# A nanobody against an archaeal AbrB/MazE/SpoVT family protein

The starting design is a 120-residue nanobody modelled against a largely hydrophobic patch of strands and helix on its target, an archaeal AbrB/MazE/SpoVT family DNA-binding domain-containing protein. All structures and binding outcomes here are computed predictions, not assay results.

Target sequence: MYAKVLKVVGVQGTSHYIVCKHFVAPAGEEIFAVLGEDRVLYVPIDSNVGKEYAVRIVKKTAWNIKKIKVGKVKTSAVYFIPKPFAKTLNIKKGDLVLVLGHDSSLEVIPIKVVVEKLGKFREPLLSS

Starting design: QVQLQESGGGLVQAGGSLRLSCAASGSFSMPLRMGWYRQAPGKQRELVAHSILGVPPYYADSVKGRFTISRDNAKNTVYLQMNSLKPEDTAVYYCNAVVLGPGSDFEEYWGQGTQVTVSS

Folding the sequences together gives this model.
Amino acid sequence: MYAKVLKVVGVQGTSHYIVCKHFVAPAGEEIFAVLGEDRVLYVPIDSNVGKEYAVRIVKKTAWNIKKIKVGKVKTSAVYFIPKPFAKTLNIKKGDLVLVLGHDSSLEVIPIKVVVEKLGKFREPLLSS
Amino acid sequence: QVQLQESGGGLVQAGGSLRLSCAASGSFSMPLRMGWYRQAPGKQRELVAHSILGVPPYYADSVKGRFTISRDNAKNTVYLQMNSLKPEDTAVYYCNAVVLGPGSDFEEYWGQGTQVTVSS
Repeated sequence: MYAKVLKVVGVQGTSHYIVCKHFVAPAGEEIFAVLGEDRVLYVPIDSNVGKEYAVRIVKKTAWNIKKIKVGKVKTSAVYFIPKPFAKTLNIKKGDLVLVLGHDSSLEVIPIKVVVEKLGKFREPLLSS
Repeated sequence: QVQLQESGGGLVQAGGSLRLSCAASGSFSMPLRMGWYRQAPGKQRELVAHSILGVPPYYADSVKGRFTISRDNAKNTVYLQMNSLKPEDTAVYYCNAVVLGPGSDFEEYWGQGTQVTVSS
């Protein structure tokens, strides 16, 4: 599993993206970006999960799914964050995100979500 | 499986300093939070300080300005520099880590504790 805390990069007035070493598909290939409750998921169209999302797009039932191309800078992948998804998740240029890369997917999680989830680990060890 | 190795506790005079260390080793992708709790005799365990990667450190009010948490990410190690120690700082200090496990779950681990005793 790939795991990194990365900074959201952007071109002034245009885009938000992340740059990482993990490819879910070759550069130039179209993939799905999927808006989750607290994250963006990236999956290959030809994966089992991607095939399910492709059916939803054809039926026009998937408002939270966009196609993007995998970009490349040198030896790194570029994952654009769709503007509506960045707006919904309040992702801005310079923000930190936790990036999780799996065999056939990538997750982009805002650091504020990571901090919130970490707040659940406050139990005293020896108080009982 | 993750192990937390604590060191640096001991006996020190009031006004003195100690530096605690905690190194994480084992099977994990990355430490997300590393920090310190303490428990004095007859009291509940309390959070002293923690460090979340990319986030300013947190300190309990009772230690602000006296204690400093820092990290060495290359060694997966967290430090607690304790200055201007008071008898009230006497406690067992526990390292705590929340890591990203190999399966992308958040996993919490504790050290066994190290005694800090501040004499007057």

Numbering is sequential along each chain, not by an antibody scheme. The binder's Met30, Leu53 and Leu100 rest on the target's strands. Its Leu32, Ile52, Val98, Phe106 and Glu108 gather around target Leu118, in the helix, and Phe121, in the following loop. Binder Arg33 hydrogen-bonds to the backbone of both. Each candidate mutates the baseline, the best design so far.

## The target's strands

The first candidate combines Ser29Phe, Gly54Val and Tyr58Asn. Ser29 grazes target Met1 and Ala3, Gly54 grazes target Leu96, and Tyr58 has no consistent partner. Per the model, binding moves sharply downward. No reliable pose emerges, so contacts cannot explain why, and the starting design stays.

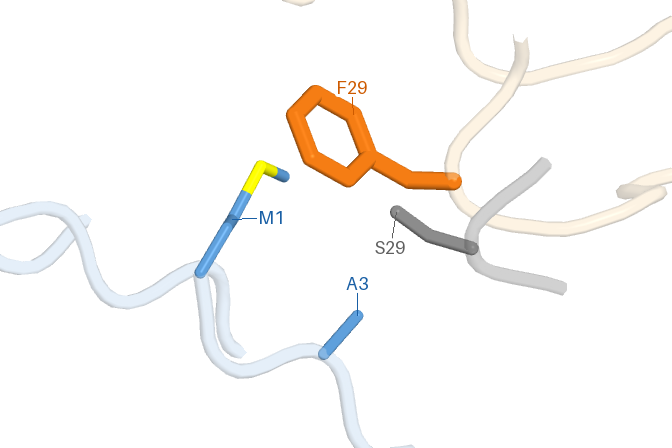
Ser29Phe beside target Met1 and Ala3, with the old side chain gray, the new one orange and target residues blue. Only one of the repeated predictions is pictured each time, with dashes for its possible hydrogen bonds; the description keeps to bonds found in a majority of the models.

Next come Met30Leu, Leu100Val and Ser104Thr. Met30 rests on target Ala3, and binder Leu100 on target Met1 and Leu100, while Ser104 skims target Met1, Leu100 and His102. This candidate is predicted to perform better and becomes the baseline. Leu30 adds target Lys4, and Thr104 takes over target Met1 from Val100. Binder Leu32 and Phe106 gain target Leu98, though Arg33 loses its hydrogen bond to target Phe121. Closer seating on the strands may explain the shared gain.

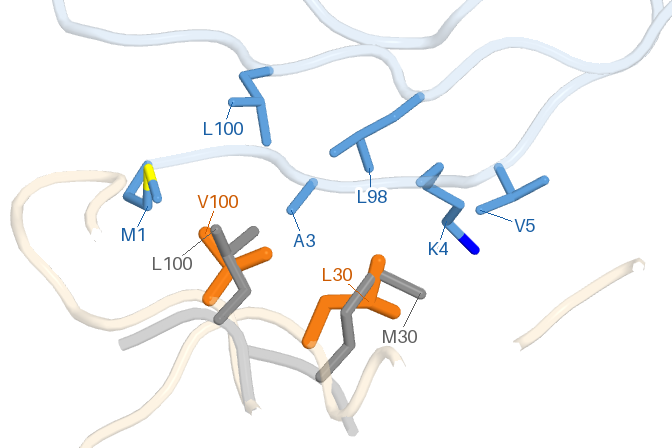
Met30Leu and Leu100Val with target Met1, Ala3, Lys4 and Leu100.

Leu30Phe and Leu53Ile replace the leucine on target Ala3 and Lys4 and the one on target Val5, respectively. The target is expected to be bound far worse than by the baseline. Ile53 keeps its partner, but Phe30 loses target Lys4, suggesting that a rigid ring fits there less well than leucine.

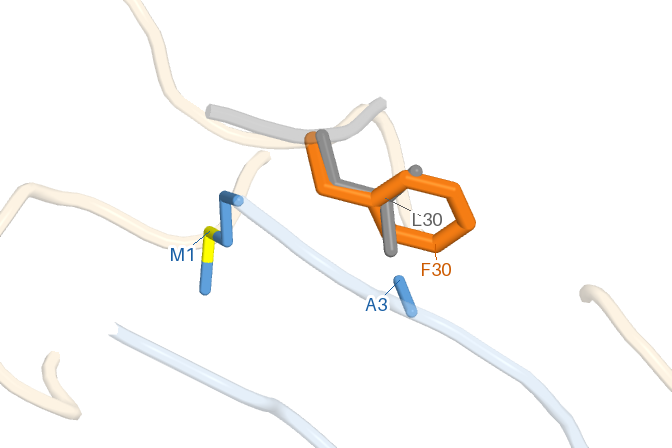
Leu30Phe near target Met1 and Ala3, with the old binder laid onto the new pose.

## CDR3 across strands and helix

Another candidate carries Val98Phe, Pro102Asp and Phe106Trp. Val98 meets target Leu118 and Phe121, Pro102 brushes target Met1, and Phe106 nestles among target Leu98, Val114, Lys117, Leu118 and Phe121. The computed verdict is greatly reduced binding, and the baseline stands. The binder cannot be placed with confidence; enlarging two side chains that share partners may overcrowd the helix.

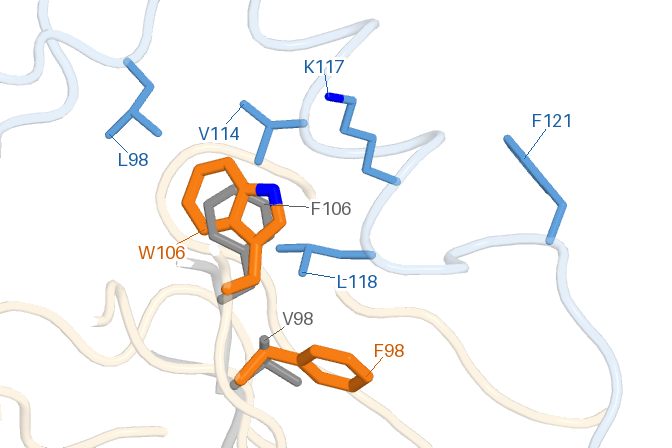
Phe106Trp and Val98Phe among target Leu98, Val114, Lys117, Leu118 and Phe121.

Leu53Ile returns, now with Pro102Leu and Thr104Ser. Leu53 lies against target Val5, and Thr104 against target Met1, which Pro102 only brushes. In the prediction, this binder is superior to the baseline and replaces it. Ile53 and Leu102 keep their predecessors' contacts, Ser104 hydrogen-bonds to target His102, and Arg33 recovers its bond to target Phe121. These polar contacts plausibly help, although no mutation is isolated. Isoleucine is evidently tolerable at 53, which strengthens the earlier suspicion of Phe30.

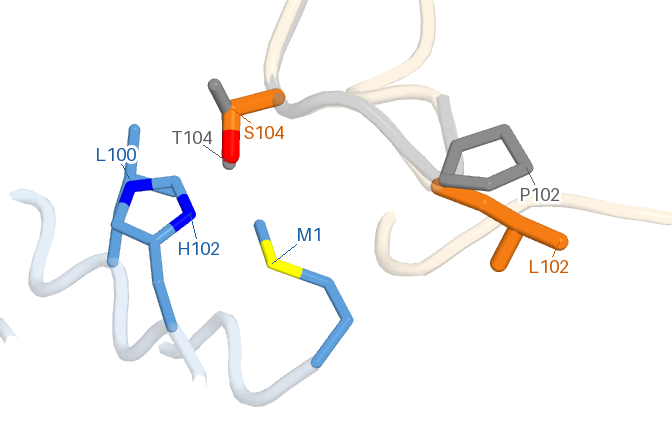
Thr104Ser and Pro102Leu near target Met1, Leu100 and His102.

## Around the target's helix

Arg33Met, Ile53Leu and Phe106Tyr alter the arginine bonded to target Leu118 and Phe121, the partner of target Val5, and the ring between strand and helix. Modelled binding moves far downward from the baseline. Leu53 keeps its contact, but Met33 cannot donate arginine's hydrogen bonds, and Tyr106 loses target Val114 and Leu118. Either loss could matter: arginine suits the free carbonyls at a helix end, and a hydroxyl is costly to bury without a partner.

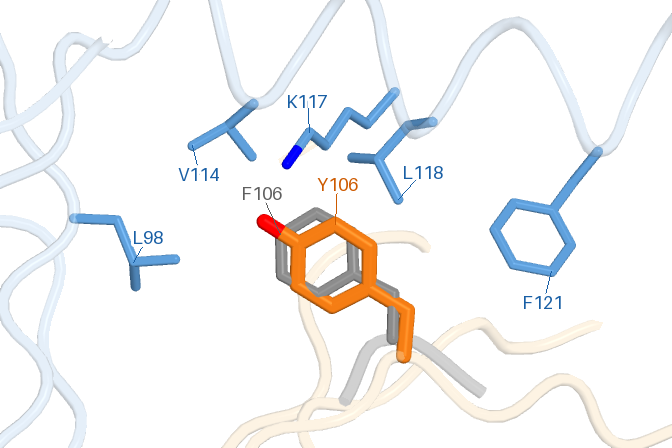
Phe106Tyr with target Leu98, Val114, Lys117, Leu118 and Phe121.

Val55Pro, Leu102Phe and Phe106Ile follow. Val55 skims target Ile111 and Val115, Leu102 skims target Met1, and Phe106 bridges target Leu98 and the helix. The candidate is predicted to perform far worse than the baseline. Its placement is uncertain, but isoleucine may underfill the ring's space, and proline may distort CDR2.

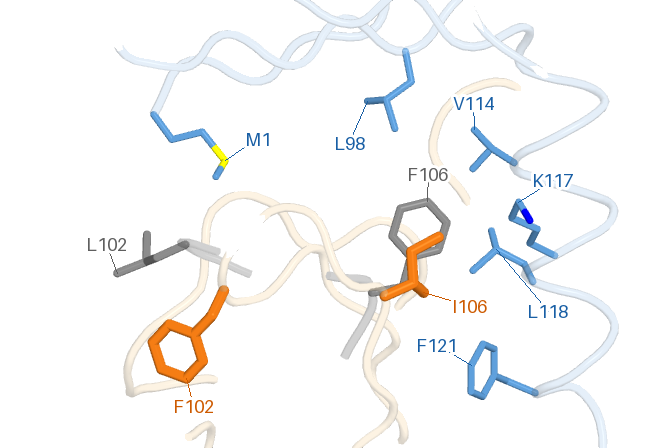
Phe106Ile and Leu102Phe with target Met1, Leu98, Val114, Leu118 and Phe121.

Val55Trp and Glu108Tyr put aromatics where valine grazes target Ile111 and Val115 and glutamate leans on target Phe121. The target is expected to be bound much more poorly than by the baseline. No dependable pose shows why, though one or both rings may lack room.

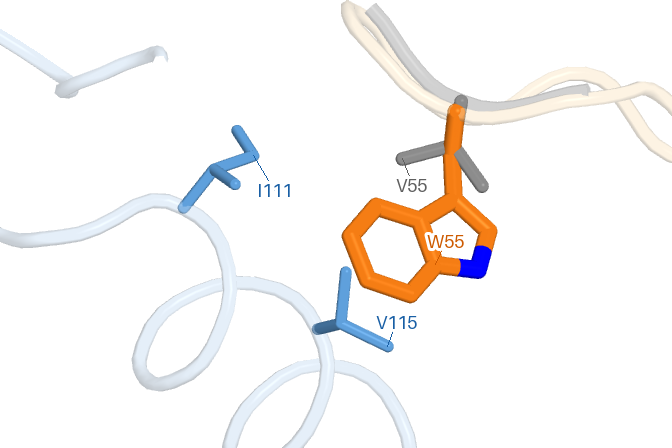
Val55Trp near target Ile111 and Val115, with the variant laid onto the earlier design's pose.

The next candidate joins Leu32Asn, Gly54Phe and Leu102Glu. Leu32 presses against target Leu98, Val114 and Leu118, whereas Gly54 and Leu102 just reach target Leu96 and Met1, respectively. The model's verdict is severely reduced binding. Without a trustworthy pose, one reasonable guess is that polar asparagine suits Leu32's oily surroundings poorly. Losing glycine's flexibility could also hurt.

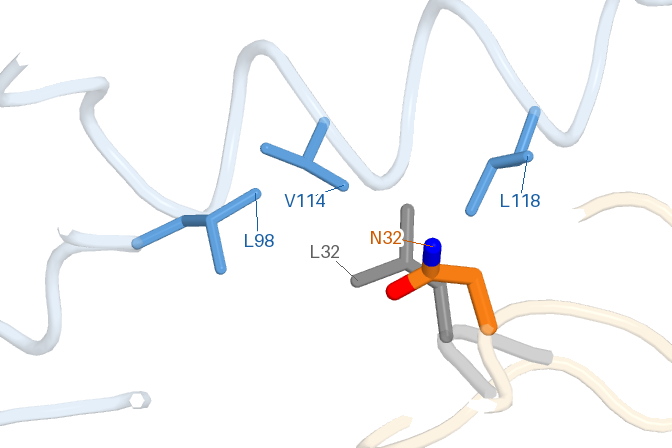
Leu32Asn beside target Leu98, Val114 and Leu118.

Leu30Phe, Leu32Glu and Leu102Val replace three leucines: one on target Ala3 and Lys4, one in that same hydrophobic cluster, and one near target Met1. The binder is predicted to be far inferior to the baseline, and its position is unresolved. Burying a charge at 32 is probably expensive, and Phe30 is already suspect.

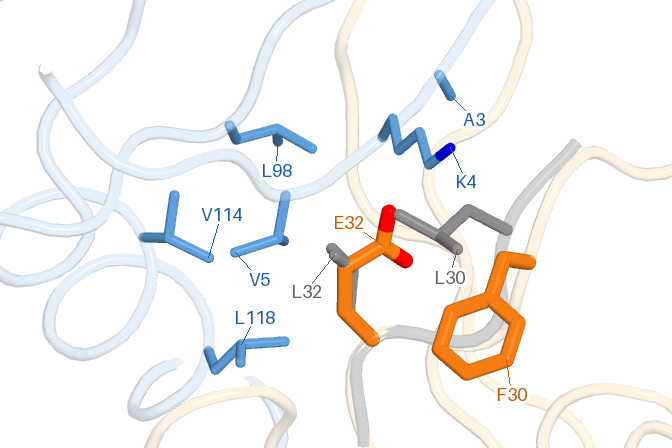
Leu32Glu and Leu30Phe near target Ala3, Lys4, Leu98, Val114 and Leu118, with the variant laid onto the earlier design's pose.

Ile53Phe, Gly101Phe and Phe106Lys come together. Ile53 touches target Val5, Gly101 hardly reaches target Met1, and Phe106 lies along the helix. Computed binding moves steeply downward, with no convincing pose. Lysine brings a charge to a mostly nonpolar site, a likely penalty, although the added rings may contribute.

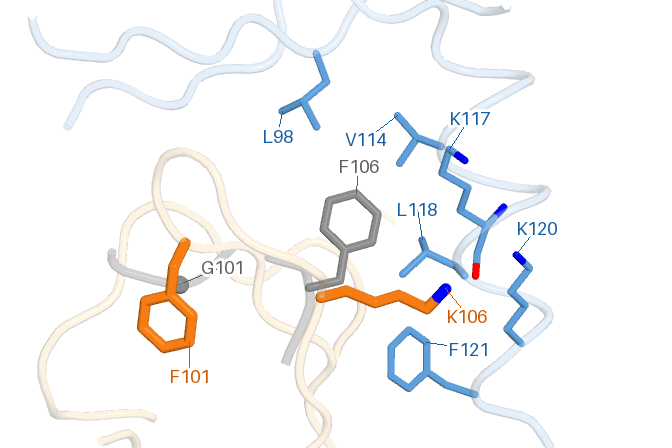
Phe106Lys and Gly101Phe with target Leu98, Val114, Lys117, Leu118 and Phe121, the variant laid onto the earlier design's pose.

## The rim of the interface

Leu30Ile and Glu108Gly change the leucine on target Ala3 and Lys4 and the glutamate on target Phe121. This candidate performs worse than the baseline in the model. Ile30 loses target Lys4, and Gly108 only skims target Phe121 and Pro124. Elsewhere, binder Arg33 forms a salt bridge with target Glu123, Tyr94 meets target Leu126, and Trp110 hydrogen-bonds to the backbone of target Pro124. However, Arg33 loses its bond to target Phe121, and Phe106 loses target Leu98 and Val114. Gains along the target's tail apparently do not repay losses at the centre.

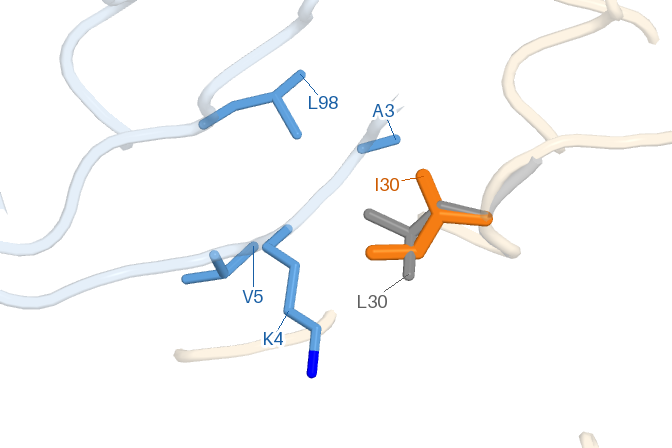
Leu30Ile with target Ala3, Lys4, Val5 and Leu98.

Ile53Val, Leu102Trp and Ser104Thr affect the contact with target Val5, the light touch on target Met1 and the hydrogen bond to target His102. The target is expected to be bound far less well than by the baseline. Val53 and Trp102 keep the same partners, while Thr104 touches target His102 without bonding. That loss may contribute, but Thr104 also belongs to an earlier improvement, so the contacts do not explain so large a drop.

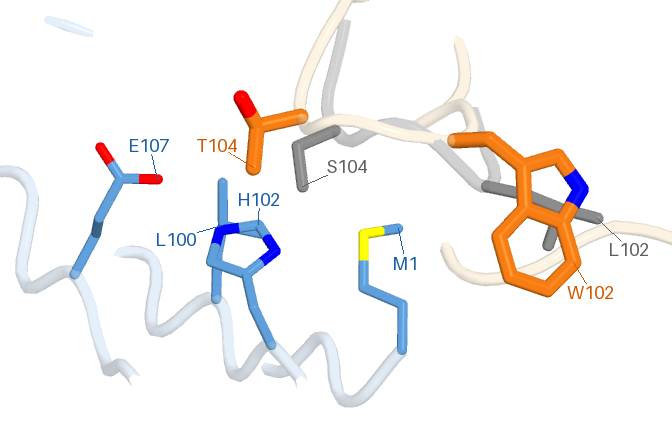
Ser104Thr and Leu102Trp near target Met1, Leu100, His102 and Glu107.

Arg33Ala, Ser104Asp and Phe106Tyr replace the arginine bonded to the target's backbone, the serine bonded to target His102 and the ring on the helix. The predicted verdict is greatly reduced binding, leaving the baseline in place. Those hydrogen bonds vanish, Tyr106 again loses target Val114 and Leu118, now along with Leu98, and binder Leu30 loses target Lys4. Asp104 also sits near target Glu107, so charge repulsion probably compounds the poorer packing.

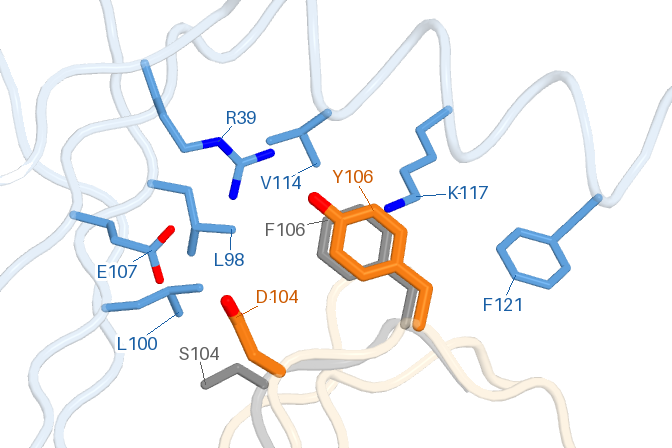
Phe106Tyr and Ser104Asp with target Leu98, His102, Glu107, Val114, Lys117 and Phe121.

Ser29Leu and Ser104Tyr enlarge two serines, one grazing target Met1 and Ala3, the other bonded to target His102. The model rates this binder superior to the baseline, and both mutations are kept. Leu29 settles onto target Met1 and Ala3. Tyr104 covers target Met1, Leu100, Gly101 and His102 and hydrogen-bonds to that glycine's backbone. Binder Leu102 now rests on target Met1, and framework Arg45 reaches target Leu125. Filling out the rim likely helps, though the two mutations' shares cannot be separated.

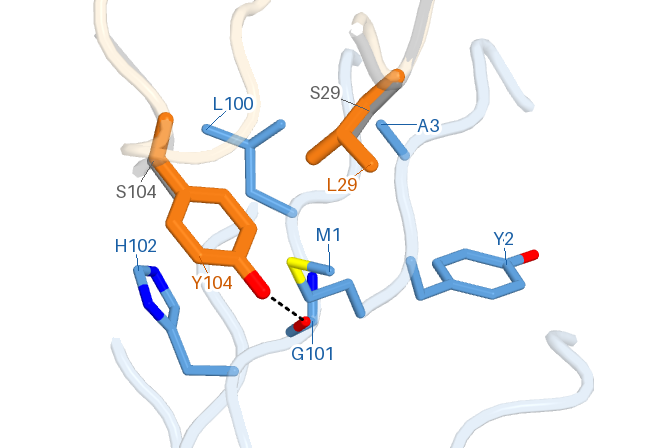
Ser104Tyr and Ser29Leu with target Met1, Ala3, Leu100, Gly101 and His102.

## The whole interface

That candidate is the best overall, with a confidently modelled interface and far better predicted binding than the start. It carries Ser29Leu, Met30Leu, Leu53Ile, Leu100Val, Pro102Leu and Ser104Tyr.

Final design: QVQLQESGGGLVQAGGSLRLSCAASGSFLLPLRMGWYRQAPGKQRELVAHSIIGVPPYYADSVKGRFTISRDNAKNTVYLQMNSLKPEDTAVYYCNAVVVGLGYDFEEYWGQGTQVTVSS

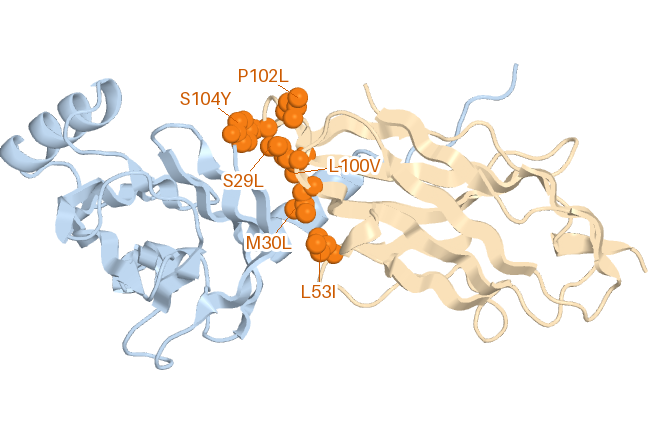
The final complex, with the target pale blue, the binder pale orange and side chains that differ from the start as orange spheres.

The predictions favor a hydrophobic centre, with binder Leu32, Ile52, Val98 and Phe106 around target Leu118, flanked by Arg33 bonding to the target's backbone and Glu108 against target Phe121. On the strand side they favor aliphatic binder residues: leucine at 29, 30 and 102, isoleucine at 53 and valine at 100. Position 104 does best with tyrosine, which offers both a broad packing surface and a hydrogen bond.

Because the mutations come in groups, the cautions are inferences. The predictions disfavor candidates with polar or charged residues at 32, phenylalanine at 30, an acid at 104 near target Glu107, or any tested replacement of Arg33 or Phe106. They favor adding contact at the rim while keeping the centre intact.